User: The target is a RidA family protein from an SAR202 cluster bacterium, and the binder is a nanobody.
Target sequence: MGSLLARHERQSRKTGLRCRPGGCGLRRKLGGKGDAAAQTRQALQNIGLVLVGAGADFSNVVEFTTYVVGRSSIQGNIDSRGDVYPHMYPDGDFPPSTLLVVAGLVSEDYLVEIKAMAALP
Starting nanobody: EVQLVESGGGLVQAGGSLRLFCAASGFTFSSYGIAWLRQAPGKRREWVALINEDGSTQYADSVKDRFTISRDNAKNTVSLQMNSLKPEDTAIYFCARWKLVMATLWGQGTQVTVSS

Structure prediction before any mutation:
């Protein structure tokens, strides 16, 4: 059961600001430095949410592919992974990961996109 | 004891509203996020909404603009206001304690049934 199948294309989207209809309770901008770090954390959180919904966790991920916009975004991605990977992989057994620097993503605000392929149970 | 307990489920007609609650005990509530997930009969469980420890929120596309998650750190509770309910929202709803990118504790679930 559970062979590979799955090539999970997971969105890694926006950080940040929240406004609701009828009033923005939060009308502050996130700080500029670390935007790639914040976006990396959010992308991994989005992946975690989908994994847990599918009855899985990060131990089921067999590879990551990370796209960052511009070389200036590399350090933020690395810093954020340093903060969260120990919780995702406490034994240090990370799946293969590739980082690519690209000219842009679907929106000018996006600096990071992370895809994960997981073997679901 | 460390636990999450959901409440507020029930039967409601399509177009109606319900508010669910997730009550936390036994840990420092303000240090964690809370996610809501749901599982419909015969379906895979799916995430619904997340509120982080700093109060920021995100929603699955299927419930965006209909559901609102909020937290009350003084009462150690998270609520999920569910408006404009549809039959496809029928499910057992679970809350989960969330740290960084992972669930760390699960509640037992509360049934929501939306009749057409």
């Amino acid at each position: 059961m559970g062979s590979l199948l799955a090539r999970h294309e997971r969105q890694s989207r926006k950080t940040g600001l929240r406004c609701r209809p009828g009033g923005c309770g939060l009308r502050r901008k996130l700080g500029g430095k670390g935007d790639a770090a914040a976006q990396t954390r959010q992308a991994l959180q989005n992946i975690g949410l989908v994994l847990v919904g599918a009855g899985a966790d990060f131990s089921n991920v067999v590879e990551f592919t990370t796209y960052v916009v511009g070389r200036s975004s590399i350090q933020g991605n690395i810093d954020s992974r340093g903060d969260v990977y120990p919780h995702m992989y406490p034994d240090g057994d990370f799946p293969p990961s590739t980082l690519l620097v690209v000219a842009g993503l679907v929106s000018e605000d996006y600096l990071v996109e992370i895809k994960a392929m997981a073997a679901l149970p | 004891e460390v636990q999450l307990v959901e409440s507020g489920g029930g039967l409601v007609q399509a177009g109606g509203s319900l508010r669910l609650f997730c009550a936390a005990s036994g840990f420092t509530f303000s240090s964690y996020g809370i996610a809501w997930l749901r599982q419909a009969p015969g379906k895979r469980r799916e995430w619904v909404a997340l509120i982080n420890e700093d109060g920021s929120t995100q929603y699955a596309d299927s419930v965006k603009d209909r559901f609102t998650i909020s937290r009350d750190n003084a009462k150690n509770t998270v609520s999920l206001q569910m408006n404009s309910l549809k039959p496809e929202d029928t499910a057992i709803y679970f809350c989960a304690r969330w740290k960084l990118v992972m669930a760390t504790l699960w509640g037992q679930g509360t049934q929501v049934t939306v009749s057409s």
Structures and outcomes alike are computed here: each binding effect is read from a modelled complex, not measured. Numbering runs sequentially along each chain. Round 1 is L100->V in the binder's third CDR loop (CDR3), where L100 rests against the target's H87. Is the predicted result a stronger binder, a weaker binder, or no change?

Expert: No change, by prediction. V100 still meets the target's H87, adds V84, and its backbone hydrogen-bonds to the target's Q45. The binder's N52 also gains a hydrogen bond to Q45. Valine is shorter than leucine but just as greasy, which probably explains the near tie. The start remains the current lead, with L100.

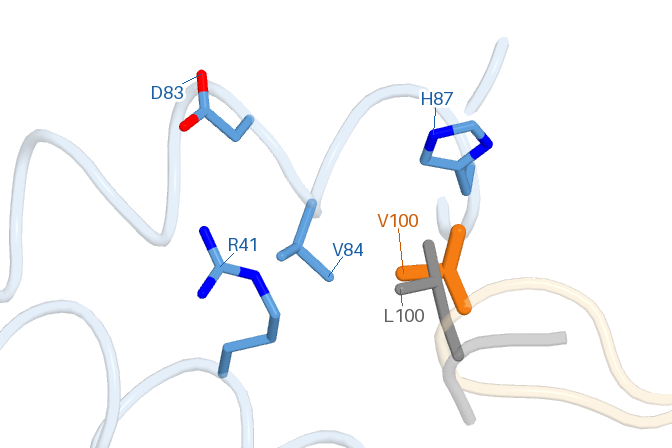
Close-up of L100->V, with the old side chain in gray, the new one in orange and the target's R41, D83, V84 and H87 in blue. The close-ups each come from a single predicted structure, whose polar contacts are dashed; the text goes by what most predictions agree on, which may be fewer bonds.

User: Round 2 joins three CDR3 mutations: K99->L + L100->V + M102->T. In the current lead, K99 has no lasting contact with the target, L100 sits on H87, and M102 lies against the target's F58. Is this variant predicted to bind worse than the current lead?

Expert: No, it's predicted to be better, and it becomes the current lead, carrying L99, V100 and T102. L99 now meets the target's H87. V100 touches V84 and H87 and bonds to Q45 through its backbone, while T102 only grazes V52, D57 and H87. N52 gains a hydrogen bond to Q45, and Q58 loses one to the target's N46. Since L100->V alone was neutral, the gain probably needs K99->L, M102->T or the combination; this round can't say which.

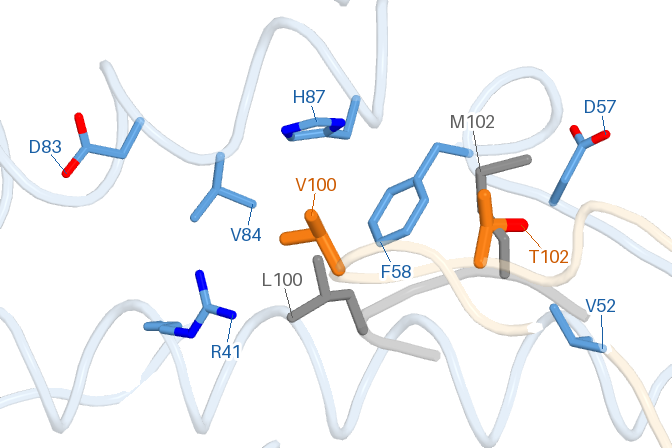
Close-up of L100->V and M102->T beside the target's R41, V52, D57, F58, D83, V84 and H87.

User: Round 3 is L50->T + L99->T + V100->T. L50, in the second CDR loop (CDR2), covers the target's Q45 and L49. L99 sits on H87, and V100 touches V84 and H87 with a backbone bond to Q45. Is that a predicted improvement on the current lead?

Expert: No, it's a large predicted step backward. The model gives no trustworthy placement for the three threonines, so their contacts can't be described. The likely reason is that three greasy side chains become small polar ones at once. Their separate shares are unknown, and the current lead stays.

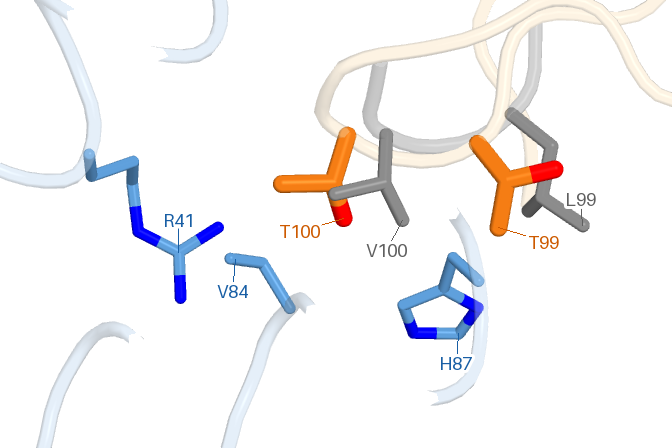
Close-up of V100->T and L99->T with the target's R41, V84 and H87.

User: Round 4 is Q58->N + V100->L + A103->I. Q58, in CDR2, hydrogen-bonds to the target's Q42 and Q45. V100 is as before, and A103 makes only slight contact with V52. Which bin does the prediction give: stronger, weaker, or no change?

Expert: Weaker, and by a wide margin. N58 now leans on the target's R27 without the old hydrogen bonds. L100 keeps its backbone bond to Q45 and its contact with H87 but leaves V84. I103 gains a firmer hold on V52. Elsewhere, W98 shifts from V52 to Q45, and R45 loses its hydrogen bond to V52's backbone. The lost hydrogen bonds probably outweigh the added grease, though no single mutation can be blamed. The current lead is unchanged.

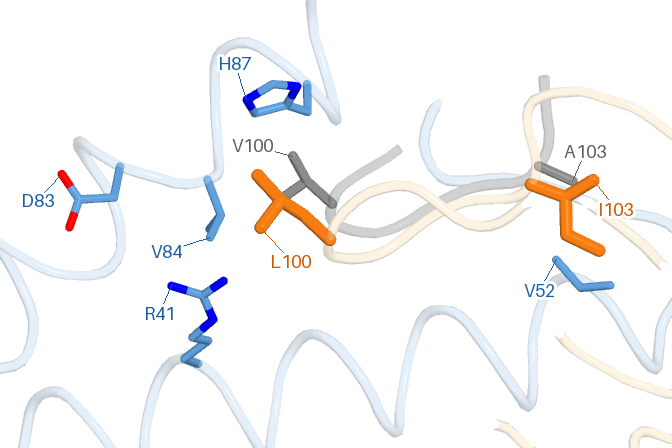
Close-up of V100->L and A103->I with the target's R41, V52, D83, V84 and H87.

User: Round 5 changes one residue, V101->R. V101 in CDR3 is surrounded by the target's L44, Q45, F58, V84, H87 and M88. Does the prediction make this worse than the current lead?

Expert: Yes, far worse. The arginine has no reliable modelled position, so no new contacts can be named. A long, charged side chain probably suits this mostly greasy pocket badly. V101 stays in the current lead.

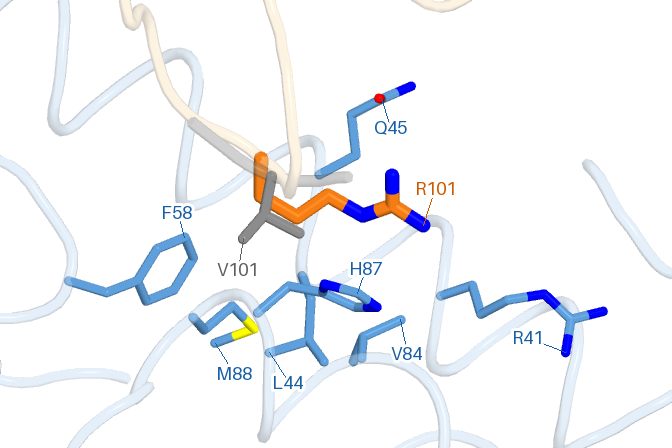
Close-up of V101->R with the target's R41, L44, Q45, F58, V84, H87 and M88.

User: Round 6 is V100->I. V100 touches the target's V84 and H87, and its backbone bonds to Q45. Is the isoleucine a predicted improvement?

Expert: No, it's on par with the current lead, which keeps V100. I100 holds on to V84, H87 and the backbone bond to Q45, and also reaches the target's R41. Isoleucine is only slightly larger than valine and equally greasy, so a similar result is plausible.

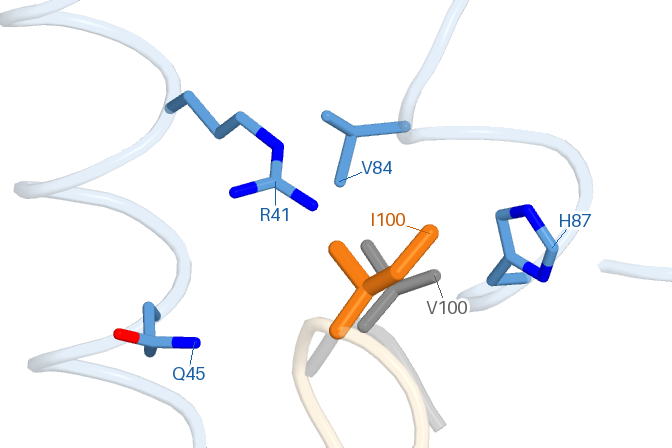
Close-up of V100->I with the target's R41, Q45, V84 and H87.

User: Round 7 is I34->M + N52->F + V100->L. I34, in the first CDR loop, has no lasting target contact. N52 in CDR2 hydrogen-bonds to the target's Q45, and V100 contacts V84 and H87. Stronger, weaker, or no change?

Expert: Much weaker, by prediction. None of the three new side chains can be placed with confidence. One likely factor is N52->F, since phenylalanine is bulky and its side chain can't replace asparagine's hydrogen bond. The three arrived together, though, so that remains a suspicion. The current lead holds.

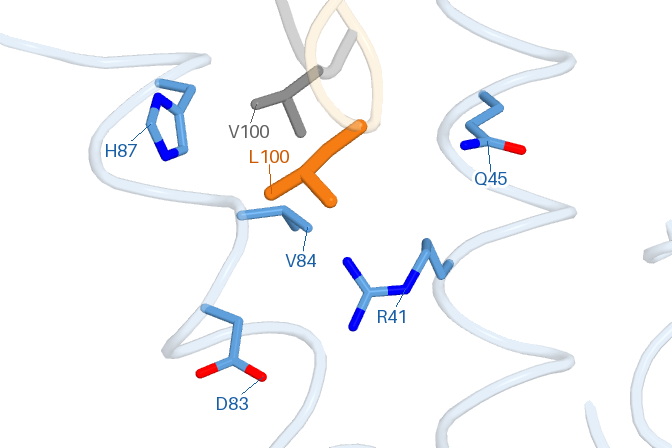
Close-up of V100->L with the target's R41, Q45, D83, V84 and H87.

User: Round 8 is L50->P + L99->I + V100->L. L50 lies on the target's Q45 and L49, L99 on H87, and V100 on V84 and H87. Is this one predicted to be worse than the current lead?

Expert: Yes, far worse, and again the new residues have no dependable placement. L99->I and V100->L both swap one greasy residue for another, so the rigid proline at position 50 may be the more disruptive change. That's an inference, as nothing here isolates it. The current lead stays as it was.

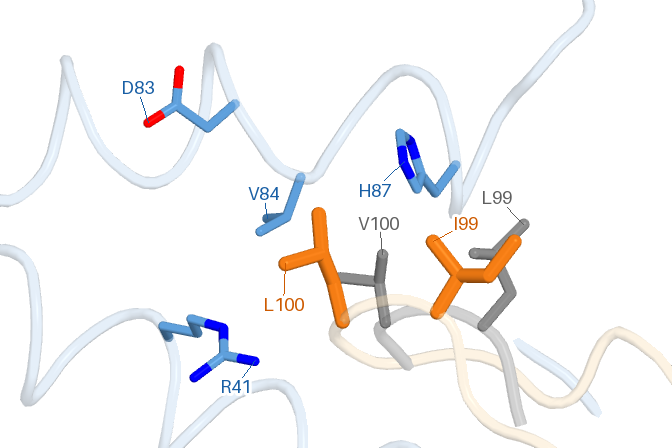
Close-up of V100->L and L99->I with the target's R41, D83, V84 and H87.

User: Round 9 is L99->H alone. L99 sits against the target's H87. Does the prediction show an improvement?

Expert: No, the two are comparable, and the current lead keeps L99. H99 makes only faint contact with the target's H87. Meanwhile W98 gains contact with Q45, and Q58 trades its hydrogen bond to Q45 for one to N46. Those changes nearby may offset the thinner contact at position 99.

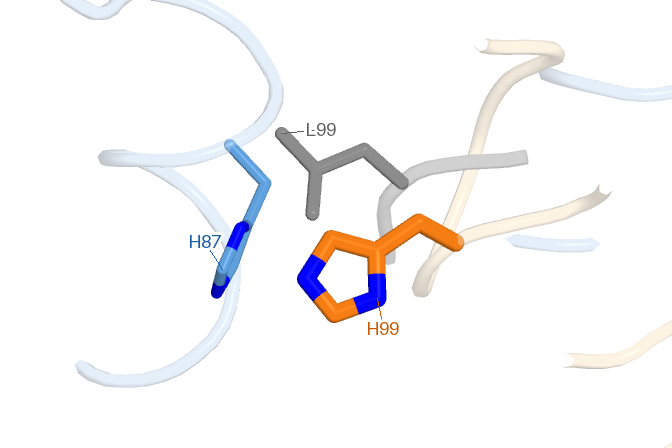
Close-up of L99->H with the target's H87.

User: Round 10 is L99->K + V100->L + T102->S. L99 meets the target's H87, V100 meets V84 and H87, and T102 brushes V52, D57 and H87. Which bin?

Expert: Weaker binder, as predicted. K99 and S102 have no lasting target contact. L100 keeps H87 and the backbone bond to Q45 but loses V84. The simplest reading is that the loop's hold on the target thins in several places at once. The blame can't be divided, and the current lead is unchanged.

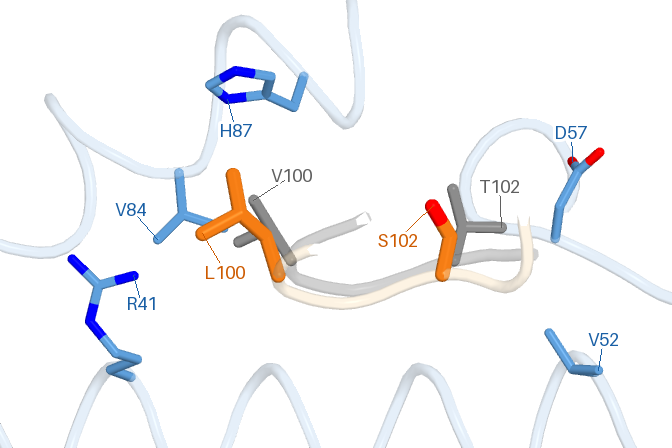
Close-up of V100->L and T102->S with the target's R41, V52, D57, V84 and H87.

User: Round 11 is L50->M. L50 touches the target's Q45 and L49. Is the methionine variant expected to bind worse than the current lead?

Expert: Yes, worse. M50 stays on Q45 but loses L49, while T102 picks up contact with the target's F58. Methionine is greasy too, but more flexible than leucine, so it may cover L49 less steadily. L50 stays.

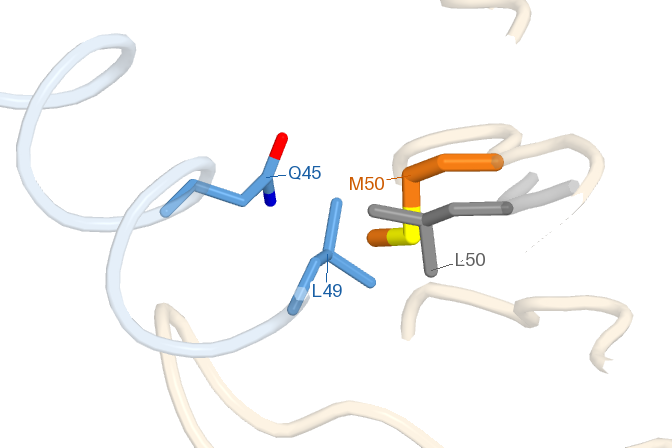
Close-up of L50->M with the target's Q45 and L49.

User: Round 12 is W98->L. In CDR3, W98 spreads over the target's G48, L49 and V52. Is this a predicted improvement over the current lead?

Expert: No, it's a large step backward. L98 touches only Q45. R45 loses its hydrogen bond to V52's backbone, and Q58 keeps contact with Q42 but not the hydrogen bond. The binder's E53 gains a salt bridge with the target's R41, which evidently isn't enough in the prediction. Leucine is much smaller than tryptophan and has no aromatic ring, so it probably can't cover the same surface. W98 remains in the current lead.

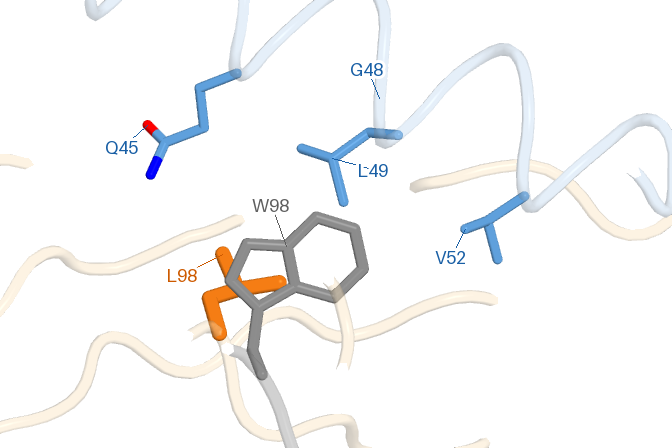
Close-up of W98->L with the target's Q45, G48, L49 and V52.

User: Round 13 is E53->T. In the current lead, E53 in CDR2 has no lasting target contact. Stronger, weaker, or no change?

Expert: No change is predicted. T53 has no lasting contact either, although Q58 loses its hydrogen bond to Q45. A side chain that doesn't engage the target probably has little to lose when swapped. The current lead keeps E53.

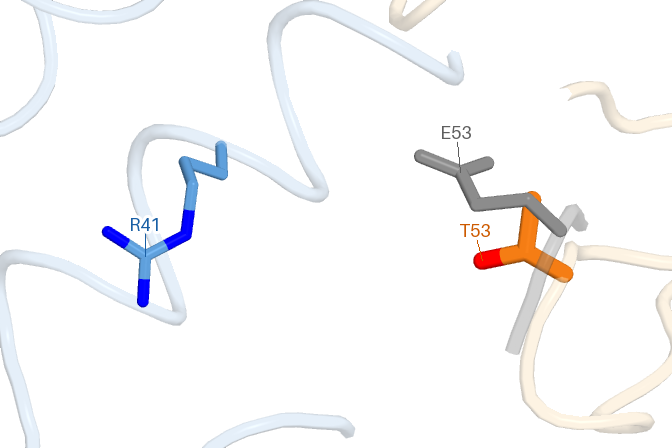
Close-up of E53->T with the target's R41.

User: Round 14 is E53->Y + W98->M + V101->Y. E53 is free of the target, W98 covers G48, L49 and V52, and V101 fills the pocket around L44, Q45, F58, V84, H87 and M88. Does this come out worse than the current lead?

Expert: Yes, far worse in the prediction, with no dependable position for any of the three. Losing the tryptophan is a reasonable suspect, because W98->L alone also fell far. Tyrosine's bulk at position 101 may add to it, but the round doesn't separate them. The current lead stands.

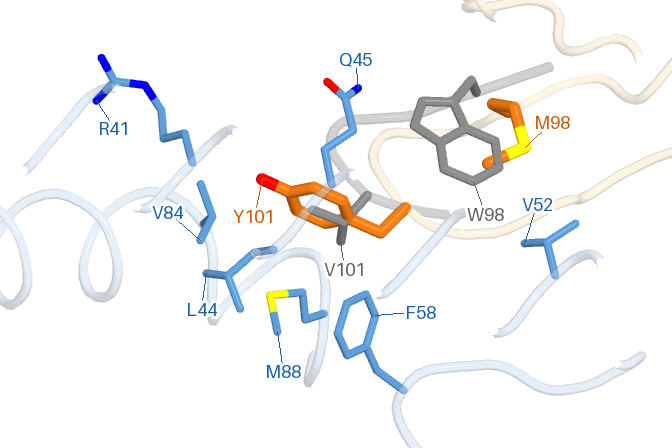
Close-up of V101->Y and W98->M with the target's R41, L44, Q45, V52, F58, V84 and M88.

User: Round 15 is V101->I, in that same pocket of L44, Q45, F58, V84, H87 and M88. Is it a predicted improvement?

Expert: No, it's a step backward. I101 keeps every one of those contacts except H87. Elsewhere, R44 loses its contact with the target's A54, and Q58 loses its hydrogen bond to Q45. The pocket may be too snug for even a slightly larger side chain. V101 stays in the current lead.

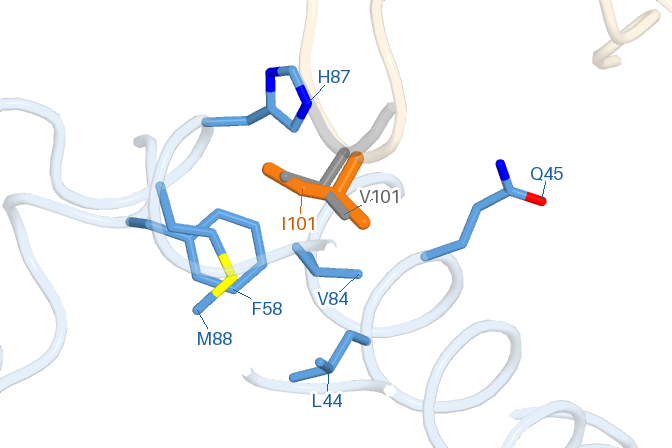
Close-up of V101->I with the target's L44, Q45, F58, V84, H87 and M88.

User: Round 16 is V101->P, at the same position with the same starting contacts. Which bin does the prediction choose?

Expert: Stronger binder, and P101 joins the current lead. P101 touches fewer target residues: L44, F58 and M88. Around it, E46 forms a backbone-to-backbone hydrogen bond with the target's G53, W98 gains one to Q45, and Q58 gains one to N46. V100 gives up its backbone bond to Q45 and its contact with H87. Proline is compact, greasy and rigid, so it may fit the pocket while steadying the loop.

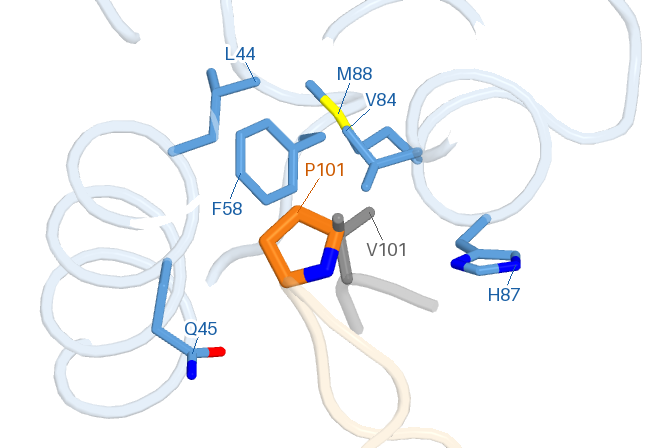
Close-up of V101->P with the target's L44, Q45, F58, V84, H87 and M88.

User: Round 17 is L50->R + T57->D + P101->T. L50 lies on the target's Q45 and L49, T57 in CDR2 has no lasting contact, and P101 touches L44, F58 and M88. Is this predicted to be worse than the current lead?

Expert: Yes, far worse, and the model offers no reliable placement for the new residues. Swapping greasy L50 for a charged arginine, and P101 for a more polar threonine, probably works against the greasy contacts. The shares remain unresolved, and the current lead is kept.

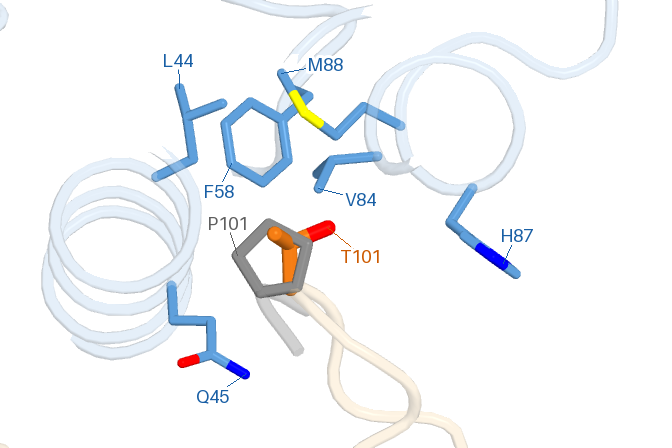
Close-up of P101->T with the target's L44, Q45, F58, V84, H87 and M88.

User: Round 18 is P101->D alone, where P101 touches the target's L44, F58 and M88. Is it a predicted improvement?

Expert: No, it's a large step backward, and D101 can't be placed with confidence. A negative charge facing leucine, phenylalanine and methionine is probably poorly accommodated. P101 stays in the current lead.

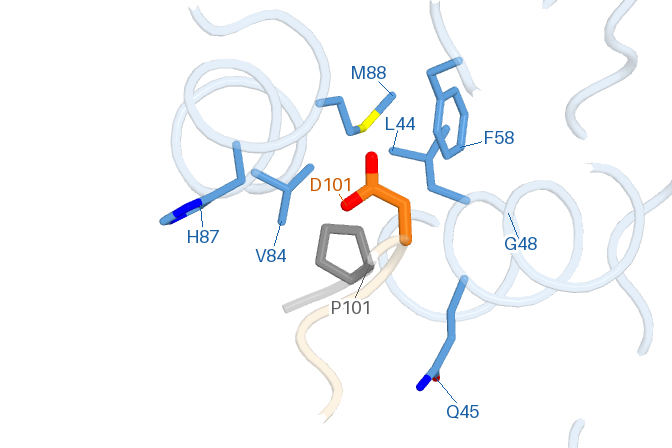
Close-up of P101->D with the target's L44, Q45, G48, F58, V84, H87 and M88.

User: Round 19 is V100->H. In the current lead, V100 touches the target's R41, and its backbone bonds to H87. Stronger, weaker, or no change?

Expert: No change, by prediction. H100 keeps the backbone bond to H87 and the contact with R41, and adds Q45 and V84. Its side chain also hydrogen-bonds to R41's backbone. The contacts alone don't explain why these additions bring no gain. The current lead keeps V100.

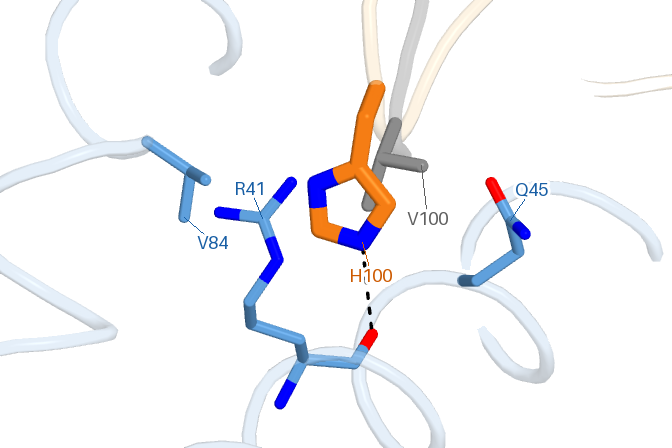
Close-up of V100->H with the target's R41, Q45 and V84.

User: Which design is best over all the rounds?

Expert: The one from round 16. It differs from the start by K99->L + L100->V + V101->P + M102->T, and is predicted to bind far better than the start, with only moderate confidence in the modelled interface.
Final nanobody: EVQLVESGGGLVQAGGSLRLFCAASGFTFSSYGIAWLRQAPGKRREWVALINEDGSTQYADSVKDRFTISRDNAKNTVSLQMNSLKPEDTAIYFCARWLVPTATLWGQGTQVTVSS

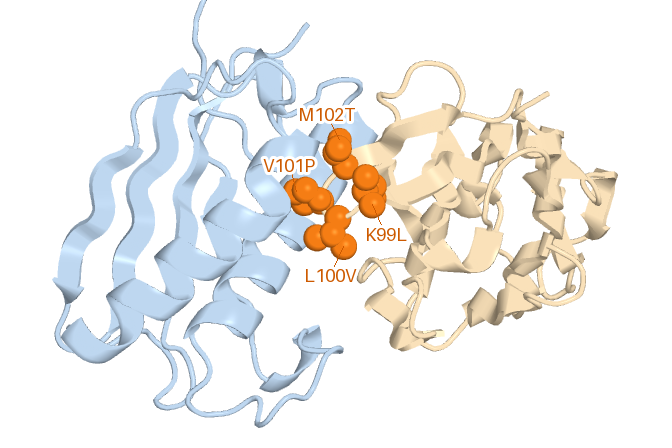
The whole final complex, with the target in pale blue, the nanobody in pale orange and the side chains that differ from the start as orange spheres.

User: So what does this target want from a binder?

Expert: The predictions favor a greasy CDR3 core with hydrogen bonds around it. Position 98 wants a large aromatic: tryptophan covers the target's G48, L49 and V52, and leucine alone costs a great deal. Position 101 wants something compact and greasy for the pocket of L44, F58 and M88. Proline does best, valine next, and isoleucine is worse. Arginine and aspartate each fail badly alone, so keep charge out. Threonine and tyrosine appear only in failed combinations.

Position 50 favors leucine, against Q45 and L49. Methionine is worse, while threonine, proline and arginine were tried only in combinations that failed.

Position 100 is forgiving: in single swaps, leucine and valine come out level, as do valine and isoleucine, and valine and histidine. Position 99 tolerates histidine in place of leucine, and position 53, away from the target, accepts threonine. The benefit of L99 and T102 remains unassigned, because they arrived together.

Keep hydrogen-bonding side chains at N52 and Q58, which reach the target's Q42, Q45 and N46. Their replacements failed only in company, so that advice is tentative. R45 bonds to V52's backbone, and L37, W47 and W106 add greasy contacts with V52 or L49; none of these four was varied, so keeping them is the cautious choice. Above all, avoid charge in the pocket at 101 and a smaller residue in place of W98.